Changing an antibody against 7,8-dihydroneopterin aldolase

The target was 7,8-dihydroneopterin aldolase from Alkalilimnicola ehrlichii, an enzyme of folate biosynthesis.

Target sequence: MSVGEFMDTVSIEGLRLATVIGVFEWEREVQQTLGLDLVLQVDIAAAASSDRLEDTVDYGALAADLAGFYQESRYQLVEALAEATAKRVLSRYPVVSTVTVRLAKPVKVPPAGNFDAVVTIARGRAAS

The binder was an antibody Fv, with its heavy and light chains each numbered sequentially.

Starting design: VH: EVQLVESGGGLIQPGGSLRLSCAASGFTFSKYSMSWVRQAPGKGLEWVSVISMDGDTNYADSVKGRFTISRDNSKNTLYLQMSSLRAEDTAVYYCARLPNTFMAYWGQGTMVTVSS VL: DIQMTQSPFTLSASVGDRVTITCRASQSIGLNLNWYQQKPGKAPKLLIYAAFLLYSGVPSRFSGSESGTDFTLTISSLQPEDFATYYCQQDYGDEDTFGQGTKVEIK

Co-folded model of the target and the binder:
Amino acid sequence: MSVGEFMDTVSIEGLRLATVIGVFEWEREVQQTLGLDLVLQVDIAAAASSDRLEDTVDYGALAADLAGFYQESRYQLVEALAEATAKRVLSRYPVVSTVTVRLAKPVKVPPAGNFDAVVTIARGRAAS
Amino acid sequence: EVQLVESGGGLIQPGGSLRLSCAASGFTFSKYSMSWVRQAPGKGLEWVSVISMDGDTNYADSVKGRFTISRDNSKNTLYLQMSSLRAEDTAVYYCARLPNTFMAYWGQGTMVTVSS
Amino acid sequence: DIQMTQSPFTLSASVGDRVTITCRASQSIGLNLNWYQQKPGKAPKLLIYAAFLLYSGVPSRFSGSESGTDFTLTISSLQPEDFATYYCQQDYGDEDTFGQGTKVEIK
């Protein structure tokens, strides 16, 4: 939790991304659709003044980049994929100071039925 | 290459019993759920039963109490024990391998005819 | 107790036509819908899983879509080998329920 001030965010909600995920043998053979939400902390004052895309996050390009990344990914753990997602966003979008990744894996477990196994992480840039 | 081969079909009188087998190869049988699906002549697909890799089972209402799905992981074989057979059980019976909950691999089917 | 209502039961189309088959679930099932193709005398073959994911080896002219409880299989340019019966199947509930089937006939 921030200890000082509210910071501006850009959010991407409801991405459905296909990837290979999970530890079971059958999970290594097929893709599964994950739900991804991102909250990106970014100072939007520059973009608000200039009305220029280069001063903010191109969320269309980001969504397309993540779709390609997930298409090629074969992680076992949702936690590992969430971490990789955060690192990718931070490395490719210097304007983003913090990324919050919410990654939901739909599961079907008798007798509990259908539910999401959800991982939420927040990551900032290393101090230096 | 995944292969599923059903056997044990044939002609049986109403009230009779029959056991179907599905021989599996080309994958680690114990790591997958397996299902039976049937198709009456000229009709659509009807799900019959599923057995999970942990041995949990479920059945369609139309066969509950009359059919028993089982597996022998040491022989890579799925079974369907059918009893109290009725004319409406006449169908081609397919076994299928499920990654998760969809049926990516199917056998060729074995015909069961229940007739006097 | 999830019912799948598939339409149409039969359609006639020419090679090259865009073909659309619809399947409606009796309740919300998320993306838990699969599409199968079956040719006479053959076992069914998986085309699409998770509503829109194309199974390995399936031609790209096949696609799936979802809007609420309505699911659609589309063949963008019908080929002679696409003459078959198509089934939807939900895998959300405890029972795997199939639609009634749609027979696609080549004119």
């Amino acid at each position: 939790m921030s200890v000082g001030e509210f910071m501006d965010t850009v959010s991407i909600e409801g991405l459905r991304l296909a990837t290979v995920i999970g530890v079971f043998e059958w999970e290594r053979e097929v893709q599964q659709t994950l739900g991804l939400d991102l909250v990106l902390q970014v100072d939007i004052a520059a973009a608000a003044s200039s009305d220029r895309l280069e001063d903010t996050v191109d969320y269309g390009a980001l969504a397309a980049d993540l779709a390609g990344f997930y298409q090629e990914s074969r992680y076992q753990l949702v936690e590992a994929l969430a971490e990789a997602t955060a690192k990718r966003v931070l490395s490719r979008y210097p304007v983003v100071s913090t990324v919050t990744v919410r990654l939901a894996k739909p599961v079907k477990v008798p007798p509990a039925g259908n539910f999401d196994a959800v991982v939420t992480i927040a990551r900032g840039r290393a101090a230096s | 290459e995944v292969q599923l081969v059903e056997s044990g079909g044939g002609l049986i009188q109403p009230g009779g019993s029959l056991r179907l087998s599905c021989a599996a190869s080309g994958f680690t049988f114990s790591k997958y759920s397996m299902s039976w699906v049937r198709q009456a002549p000229g009709k659509g697909l009807e799900w019959v039963s599923v057995i999970s890799m942990d041995g949990d089972t479920n059945y369609a209402d139309s066969v509950k109490g009359r059919f028993t799905i089982s597996r022998d992981n040491s022989k890579n074989t799925l079974y369907l024990q059918m009893s109290s057979l009725r004319a409406e059980d006449t169908a081609v019976y397919y076994c299928a391998r499920l990654p998760n909950t969809f049926m990516a691999y199917w056998g060729q089917g074995t015909m069961v005819t229940v007739s006097s | 107790d999830i019912q799948m209502t598939q339409s149409p039961f039969t359609l006639s189309a020419s090679v090259g036509d865009r073909v659309t088959i619809t399947c409606r679930a009796s309740q919300s099932i998320g993306l838990n819908l699969n599409w199968y193709q079956q040719k006479p005398g053959k076992a069914p073959k998986l085309l699409i899983y998770a509503a829109f994911l194309l199974y390995s080896g399936v031609p790209s002219r096949f696609s799936g879509s979802e809007s609420g409880t309505d699911f659609t299989l589309t063949i963008s340019s019908l080929q002679p080998e696409d003459f078959a019966t198509y089934y939807c199947q939900q895998d959300y509930g405890d029972e795997d329920t199939f639609g009634q089937g749609t027979k696609v006939e080549i004119k």

The site on the target comprised helical Glu25, Trp26 and Glu29, strand residues Arg16, Ala18, Thr33, Lys108 and Asn114, and loop residues Phe24, Val30, Gln31, Pro110 and Pro111. All structures and binding effects here were computed and would need confirming by experiment. Each design was built on and compared with the template, meaning the best design so far. Below, antibody residues are marked heavy or light, and residues named as their partners belong to the target.

The first design put alanine in place of heavy Pro99, which had packed against Trp26. This improved predicted affinity, and the design became the template. Alanine lay against Val30 instead. Removing proline's ring may have freed the backbone of this loop, CDR-H3, to settle against the target.

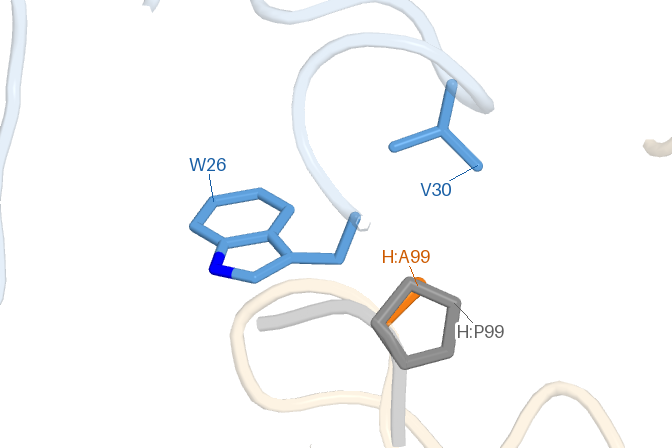
Alanine in place of heavy Pro99 near Trp26 and Val30, with the old side chain gray, the new one orange and target residues blue. Only one of the repeated predictions is pictured each time, with dashes for its possible hydrogen bonds; some don't hold up in repeat predictions, and the text doesn't count them.

The second design put proline in place of heavy Ala99 and leucine in place of heavy Phe102, both of which had rested on Val30. Aspartate replaced light Leu31, which had packed against Arg16 and Thr33, and light Asn32, which had no steady partner. After these changes, predicted affinity was far lower. Proline touched Trp26 and Val30, but leucine only grazed Val30. The aspartates formed salt bridges with Arg16 and Lys108, as did light Asp91 with Lys108, while light Glu66 lost its bridge to Arg16 and light Gly93 its backbone bond to Lys108. Exposed charge pairs, which compete with water, probably could not repay the lost packing and the return of proline.

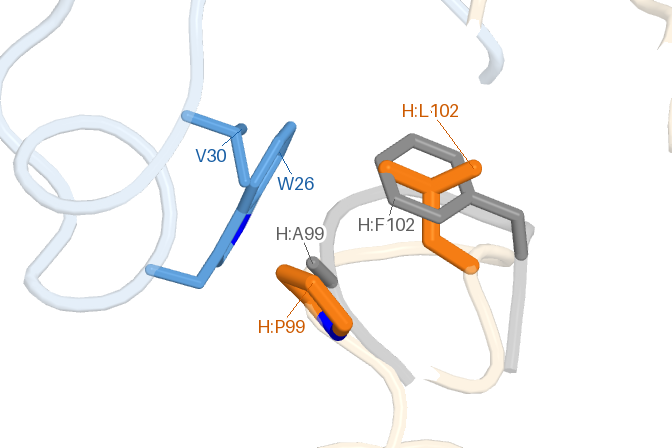
Proline in place of heavy Ala99 and leucine in place of heavy Phe102, with Trp26 and Val30.

The third design examined isoleucine in place of heavy Thr57, which had no stable contact. Modelled binding was essentially unaffected, and the template stayed. Isoleucine did not reach the target either.

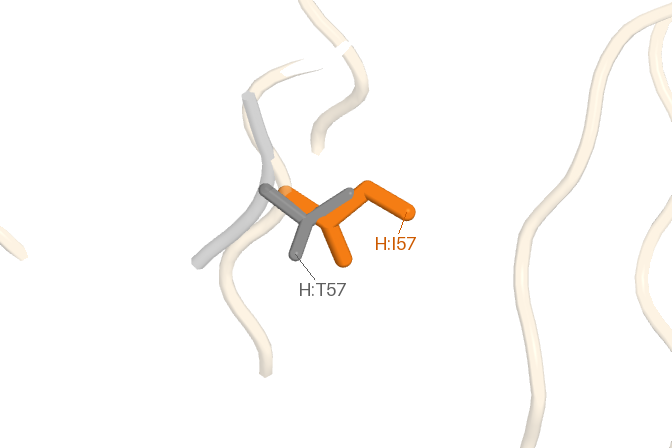
Isoleucine in place of heavy Thr57, with no target residue near enough to draw.

The fourth design put methionine in place of heavy Tyr32, which had packed against Glu25, Trp26 and Glu29 and hydrogen-bonded to the last. Valine replaced light Phe52, arginine light Tyr55 and glutamate light Asp96, residues that had only brushed Thr33, Val30 and Lys108, respectively. The set left predicted affinity about as it was and was not kept. Methionine held Glu25 and Trp26 but lost Glu29, heavy Lys31 came off Glu25, and the valine and arginine found no partners. The longer glutamate formed a salt bridge with Lys108, perhaps offsetting those losses.

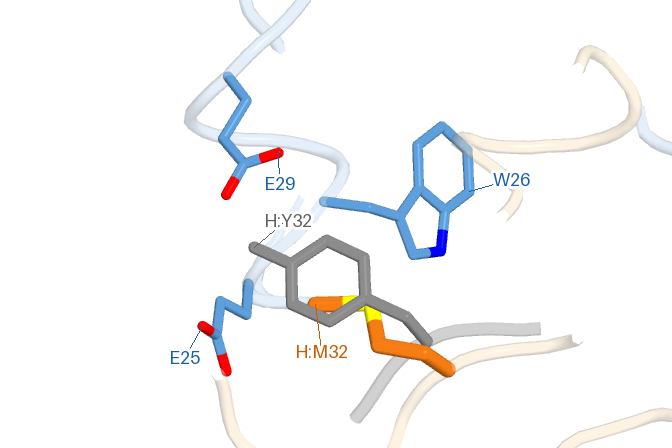
Methionine in place of heavy Tyr32, with Glu25, Trp26 and Glu29.

The fifth design put serine in place of light Gly93, whose backbone had hydrogen-bonded to Lys108. Afterwards, computed affinity was about the same, so the template stood. Serine made only glancing contact with Lys108, suggesting that the bond had mattered little.

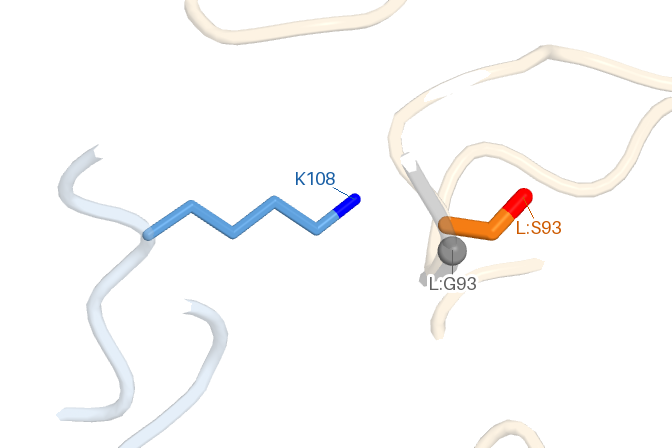
Serine in place of light Gly93, with Lys108.

The sixth design examined glutamine in place of light Tyr49, a framework residue that had packed against Val30 and hydrogen-bonded to the Gln31 backbone. Predicted binding was diminished. Glutamine preserved the hydrogen bond but not the packing, and light Leu31 slipped off Thr33. The aromatic ring probably covered nonpolar Val30 in a way that an amide could not.

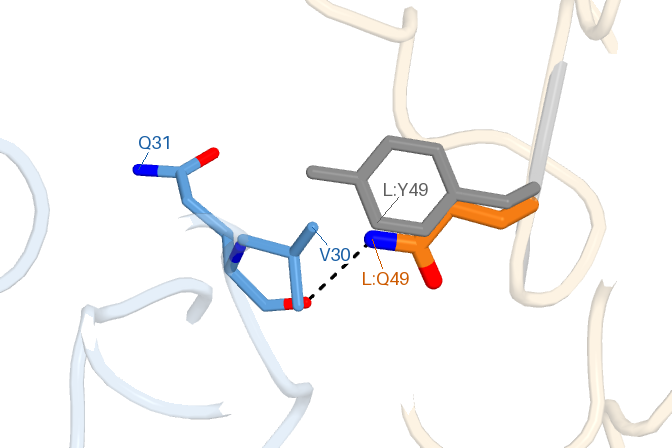
Glutamine in place of light Tyr49, with Val30 and Gln31.

The seventh design put tyrosine in place of both heavy Asp56 and light Phe52, which had grazed Pro110 and Thr33, respectively. Serine replaced heavy Asn100, which had lain against Trp26, and phenylalanine replaced heavy Met103, which had no steady partner. Together they improved predicted affinity, giving a new template. Heavy Tyr56 packed against Pro110, light Tyr52 hydrogen-bonded to Thr33, heavy Ser100 stayed on Trp26, and heavy Phe103 remained out of contact. Aromatic rings pair well with proline, which offered a plausible explanation, though no change was tested alone.

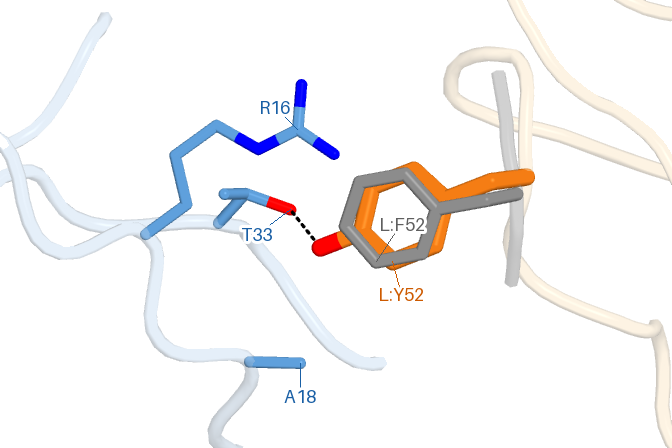
Tyrosine in place of light Phe52, with Arg16, Ala18 and Thr33.

The eighth design put aspartate in place of heavy Tyr56, asparagine in place of heavy Ser100 and histidine in place of light Tyr52, whose partners had been Pro110, Trp26 and Thr33 in that order. Serine replaced light Gly93, by then out of contact. After these changes, expected affinity was lower. Aspartate lost Pro110 and histidine scarcely reached Thr33, while asparagine kept Trp26 and the serine backbone bonded to Lys108. Uncovering Pro110 may have been part of the cost.

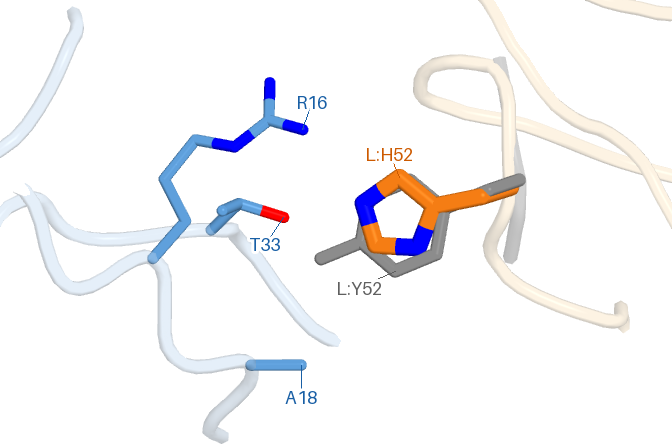
Histidine in place of light Tyr52, with Arg16, Ala18 and Thr33.

The ninth design examined threonine in place of heavy Ser52, isoleucine in place of heavy Thr57, phenylalanine in place of light Tyr55 and serine in place of light Gly93. None of the old residues had held a steady contact. Modelled binding was enhanced, and this became the template. The new residues made no steady contacts either, and light Tyr92 stopped packing against Asn114, so the contacts did not explain the gain. The isoleucine and serine had each been neutral on an earlier template, hinting at the other changes or at the combination.

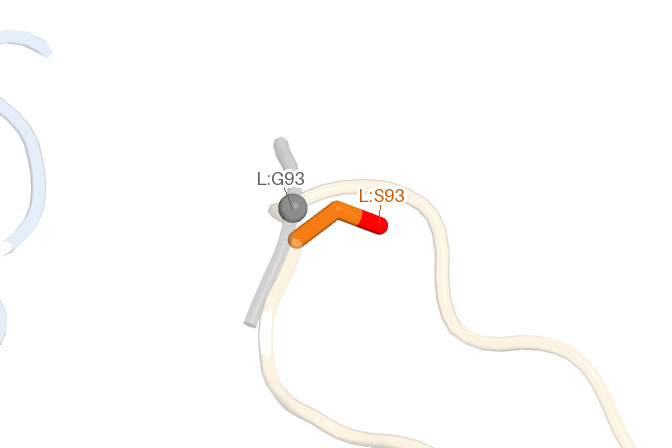
Serine in place of light Gly93, with no target residue within drawing range.

The tenth design put asparagine in place of light Tyr52, which had hydrogen-bonded to Thr33. This left predicted affinity roughly unchanged and was not adopted. The shorter asparagine made no lasting contact, so the bond to Thr33 appeared dispensable.

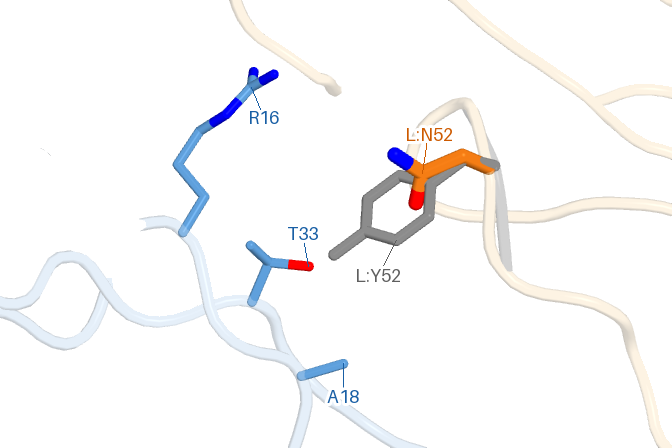
Asparagine in place of light Tyr52, with Arg16, Ala18 and Thr33.

The eleventh design put aspartate in place of heavy Tyr56, which in this template had covered Pro110 and Pro111. Tyrosine replaced heavy Asn58, valine light Ile29 and threonine light Ser93, all previously out of contact. Computed affinity was then lower. Aspartate only brushed Pro110, heavy Tyr58 packed against it, and the valine and threonine found no partners. Light Tyr92 regained its packing on Asn114, but light Asp91 lost a salt bridge with Lys108. A ring at heavy 58 apparently could not make up for these losses.

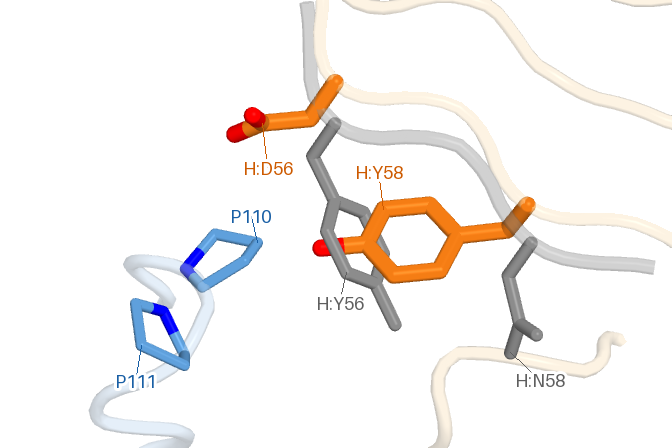
Aspartate in place of heavy Tyr56 and tyrosine in place of heavy Asn58, with Pro110 and Pro111.

The twelfth design examined valine in place of heavy Tyr32, the partner of Glu25, Trp26 and Glu29, and glutamine in place of heavy Met53, which had packed against Phe24 and Trp26. Phenylalanine replaced light Tyr49, which had held Val30 and the Gln31 backbone, and leucine replaced light Tyr52, which had bonded to Thr33. Predicted binding was greatly diminished. The complex could not be modelled reliably, so no new contacts could be read. Removing hydroxyl groups and nonpolar packing across both chains may have been too much at once.

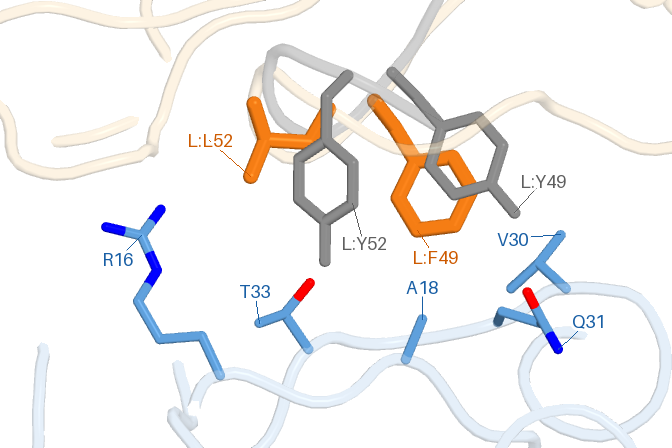
Phenylalanine in place of light Tyr49 and leucine in place of light Tyr52, with Arg16, Ala18, Val30, Gln31 and Thr33.

The thirteenth design put aspartate in place of heavy Tyr56, which had covered Pro110 and Pro111. Valine replaced light Ile29 and light Leu33, and proline replaced light Glu95, none of which had a steady partner. The set weakened predicted affinity. Aspartate only skimmed Pro110, and the other new residues stayed out of contact. Lys108 lost its hydrogen bonds with heavy Thr101 and light Asn32 and its salt bridge with light Asp91, although light Tyr92 gained a backbone bond to it and packing on Asn114. Exposed prolines and a looser hold on Lys108 could both have contributed.

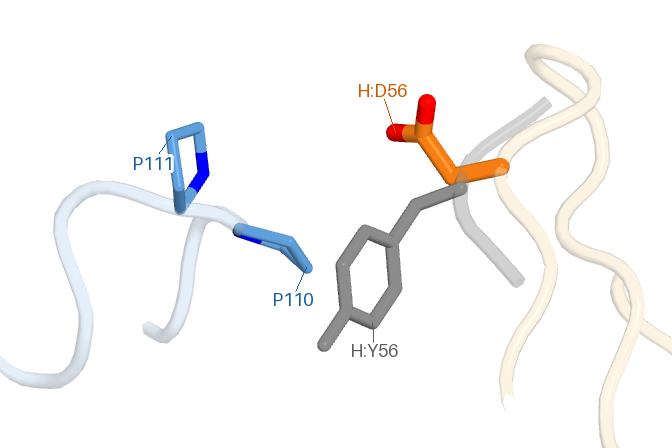
Aspartate in place of heavy Tyr56, with Pro110 and Pro111.

The fourteenth design put valine in place of heavy Ser100, which had rested against Trp26. After this change, expected affinity was far lower. Valine still touched Trp26, and light Tyr92 gained packing on Asn114, so the contacts gave no clear cause. A nonpolar side chain branching next to the backbone may have strained or crowded the loop.

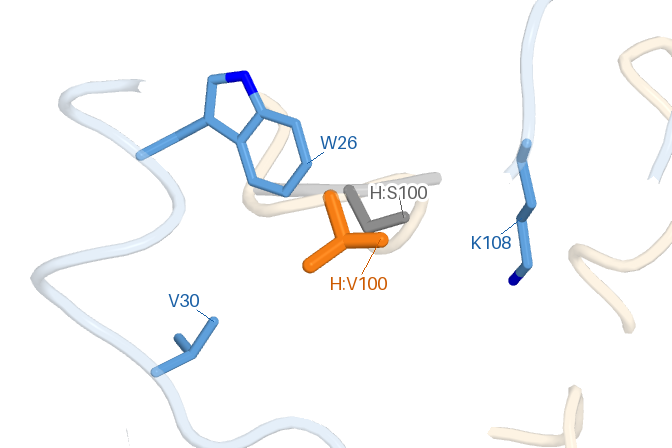
Valine in place of heavy Ser100, with Trp26, Val30 and Lys108.

The fifteenth design examined aspartate in place of heavy Ser100, the same neighbor of Trp26. Modelled binding was little affected, and the template was retained. Aspartate also lay against Trp26, suggesting that this position accepted small polar side chains, even charged ones.

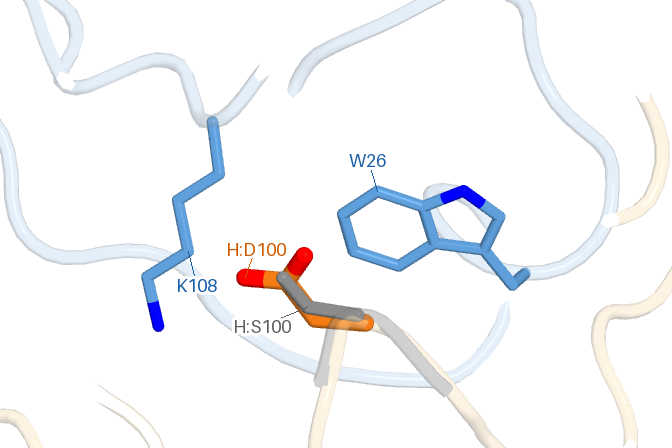
Aspartate in place of heavy Ser100, with Trp26 and Lys108.

The ninth design was the best overall, with a confidently modelled interface and far better predicted binding than the start. It carried heavy Thr52, Tyr56, Ile57, Ala99, Ser100 and Phe103, and light Tyr52, Phe55 and Ser93.

Final design: VH: EVQLVESGGGLIQPGGSLRLSCAASGFTFSKYSMSWVRQAPGKGLEWVSVITMDGYINYADSVKGRFTISRDNSKNTLYLQMSSLRAEDTAVYYCARLASTFFAYWGQGTMVTVSS VL: DIQMTQSPFTLSASVGDRVTITCRASQSIGLNLNWYQQKPGKAPKLLIYAAYLLFSGVPSRFSGSESGTDFTLTISSLQPEDFATYYCQQDYSDEDTFGQGTKVEIK

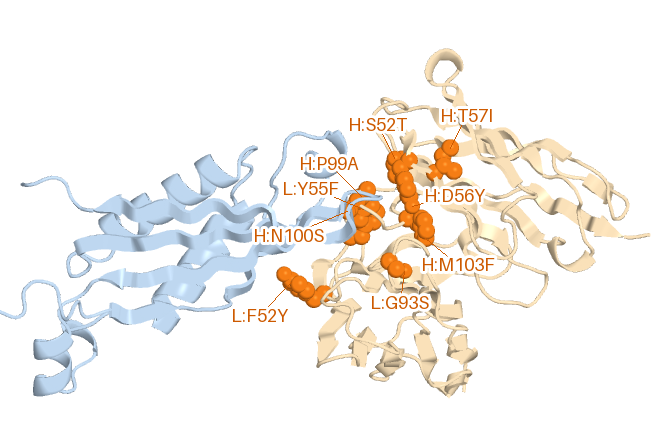
The final complex, with the target pale blue, the binder pale orange and side chains that differ from the start as orange spheres.

The predictions favored nonpolar cover for the target's exposed hydrophobic residues. Val30 was best served by light Tyr49 alongside heavy Ala99 and Phe102, while heavy Met53 and Tyr32 lay against Trp26, the methionine also reaching Phe24. An aromatic ring at heavy 56 suited Pro110 and Pro111, since every return to aspartate lowered predicted affinity, though always alongside other changes. Heavy 100 called for a small polar residue such as serine or aspartate.

Around this packing, the favored design paired heavy Lys31 with Glu25, heavy Arg97 with Glu29 and light Glu66 with Arg16, and held Lys108 with heavy Thr101, light Asn32 and light Asp91. Heavy 57 and light 52 and 93 were more forgiving. The predictions argued against proline at heavy 99, valine at heavy 100, losing the ring at light 49, and trading nonpolar packing for extra salt bridges.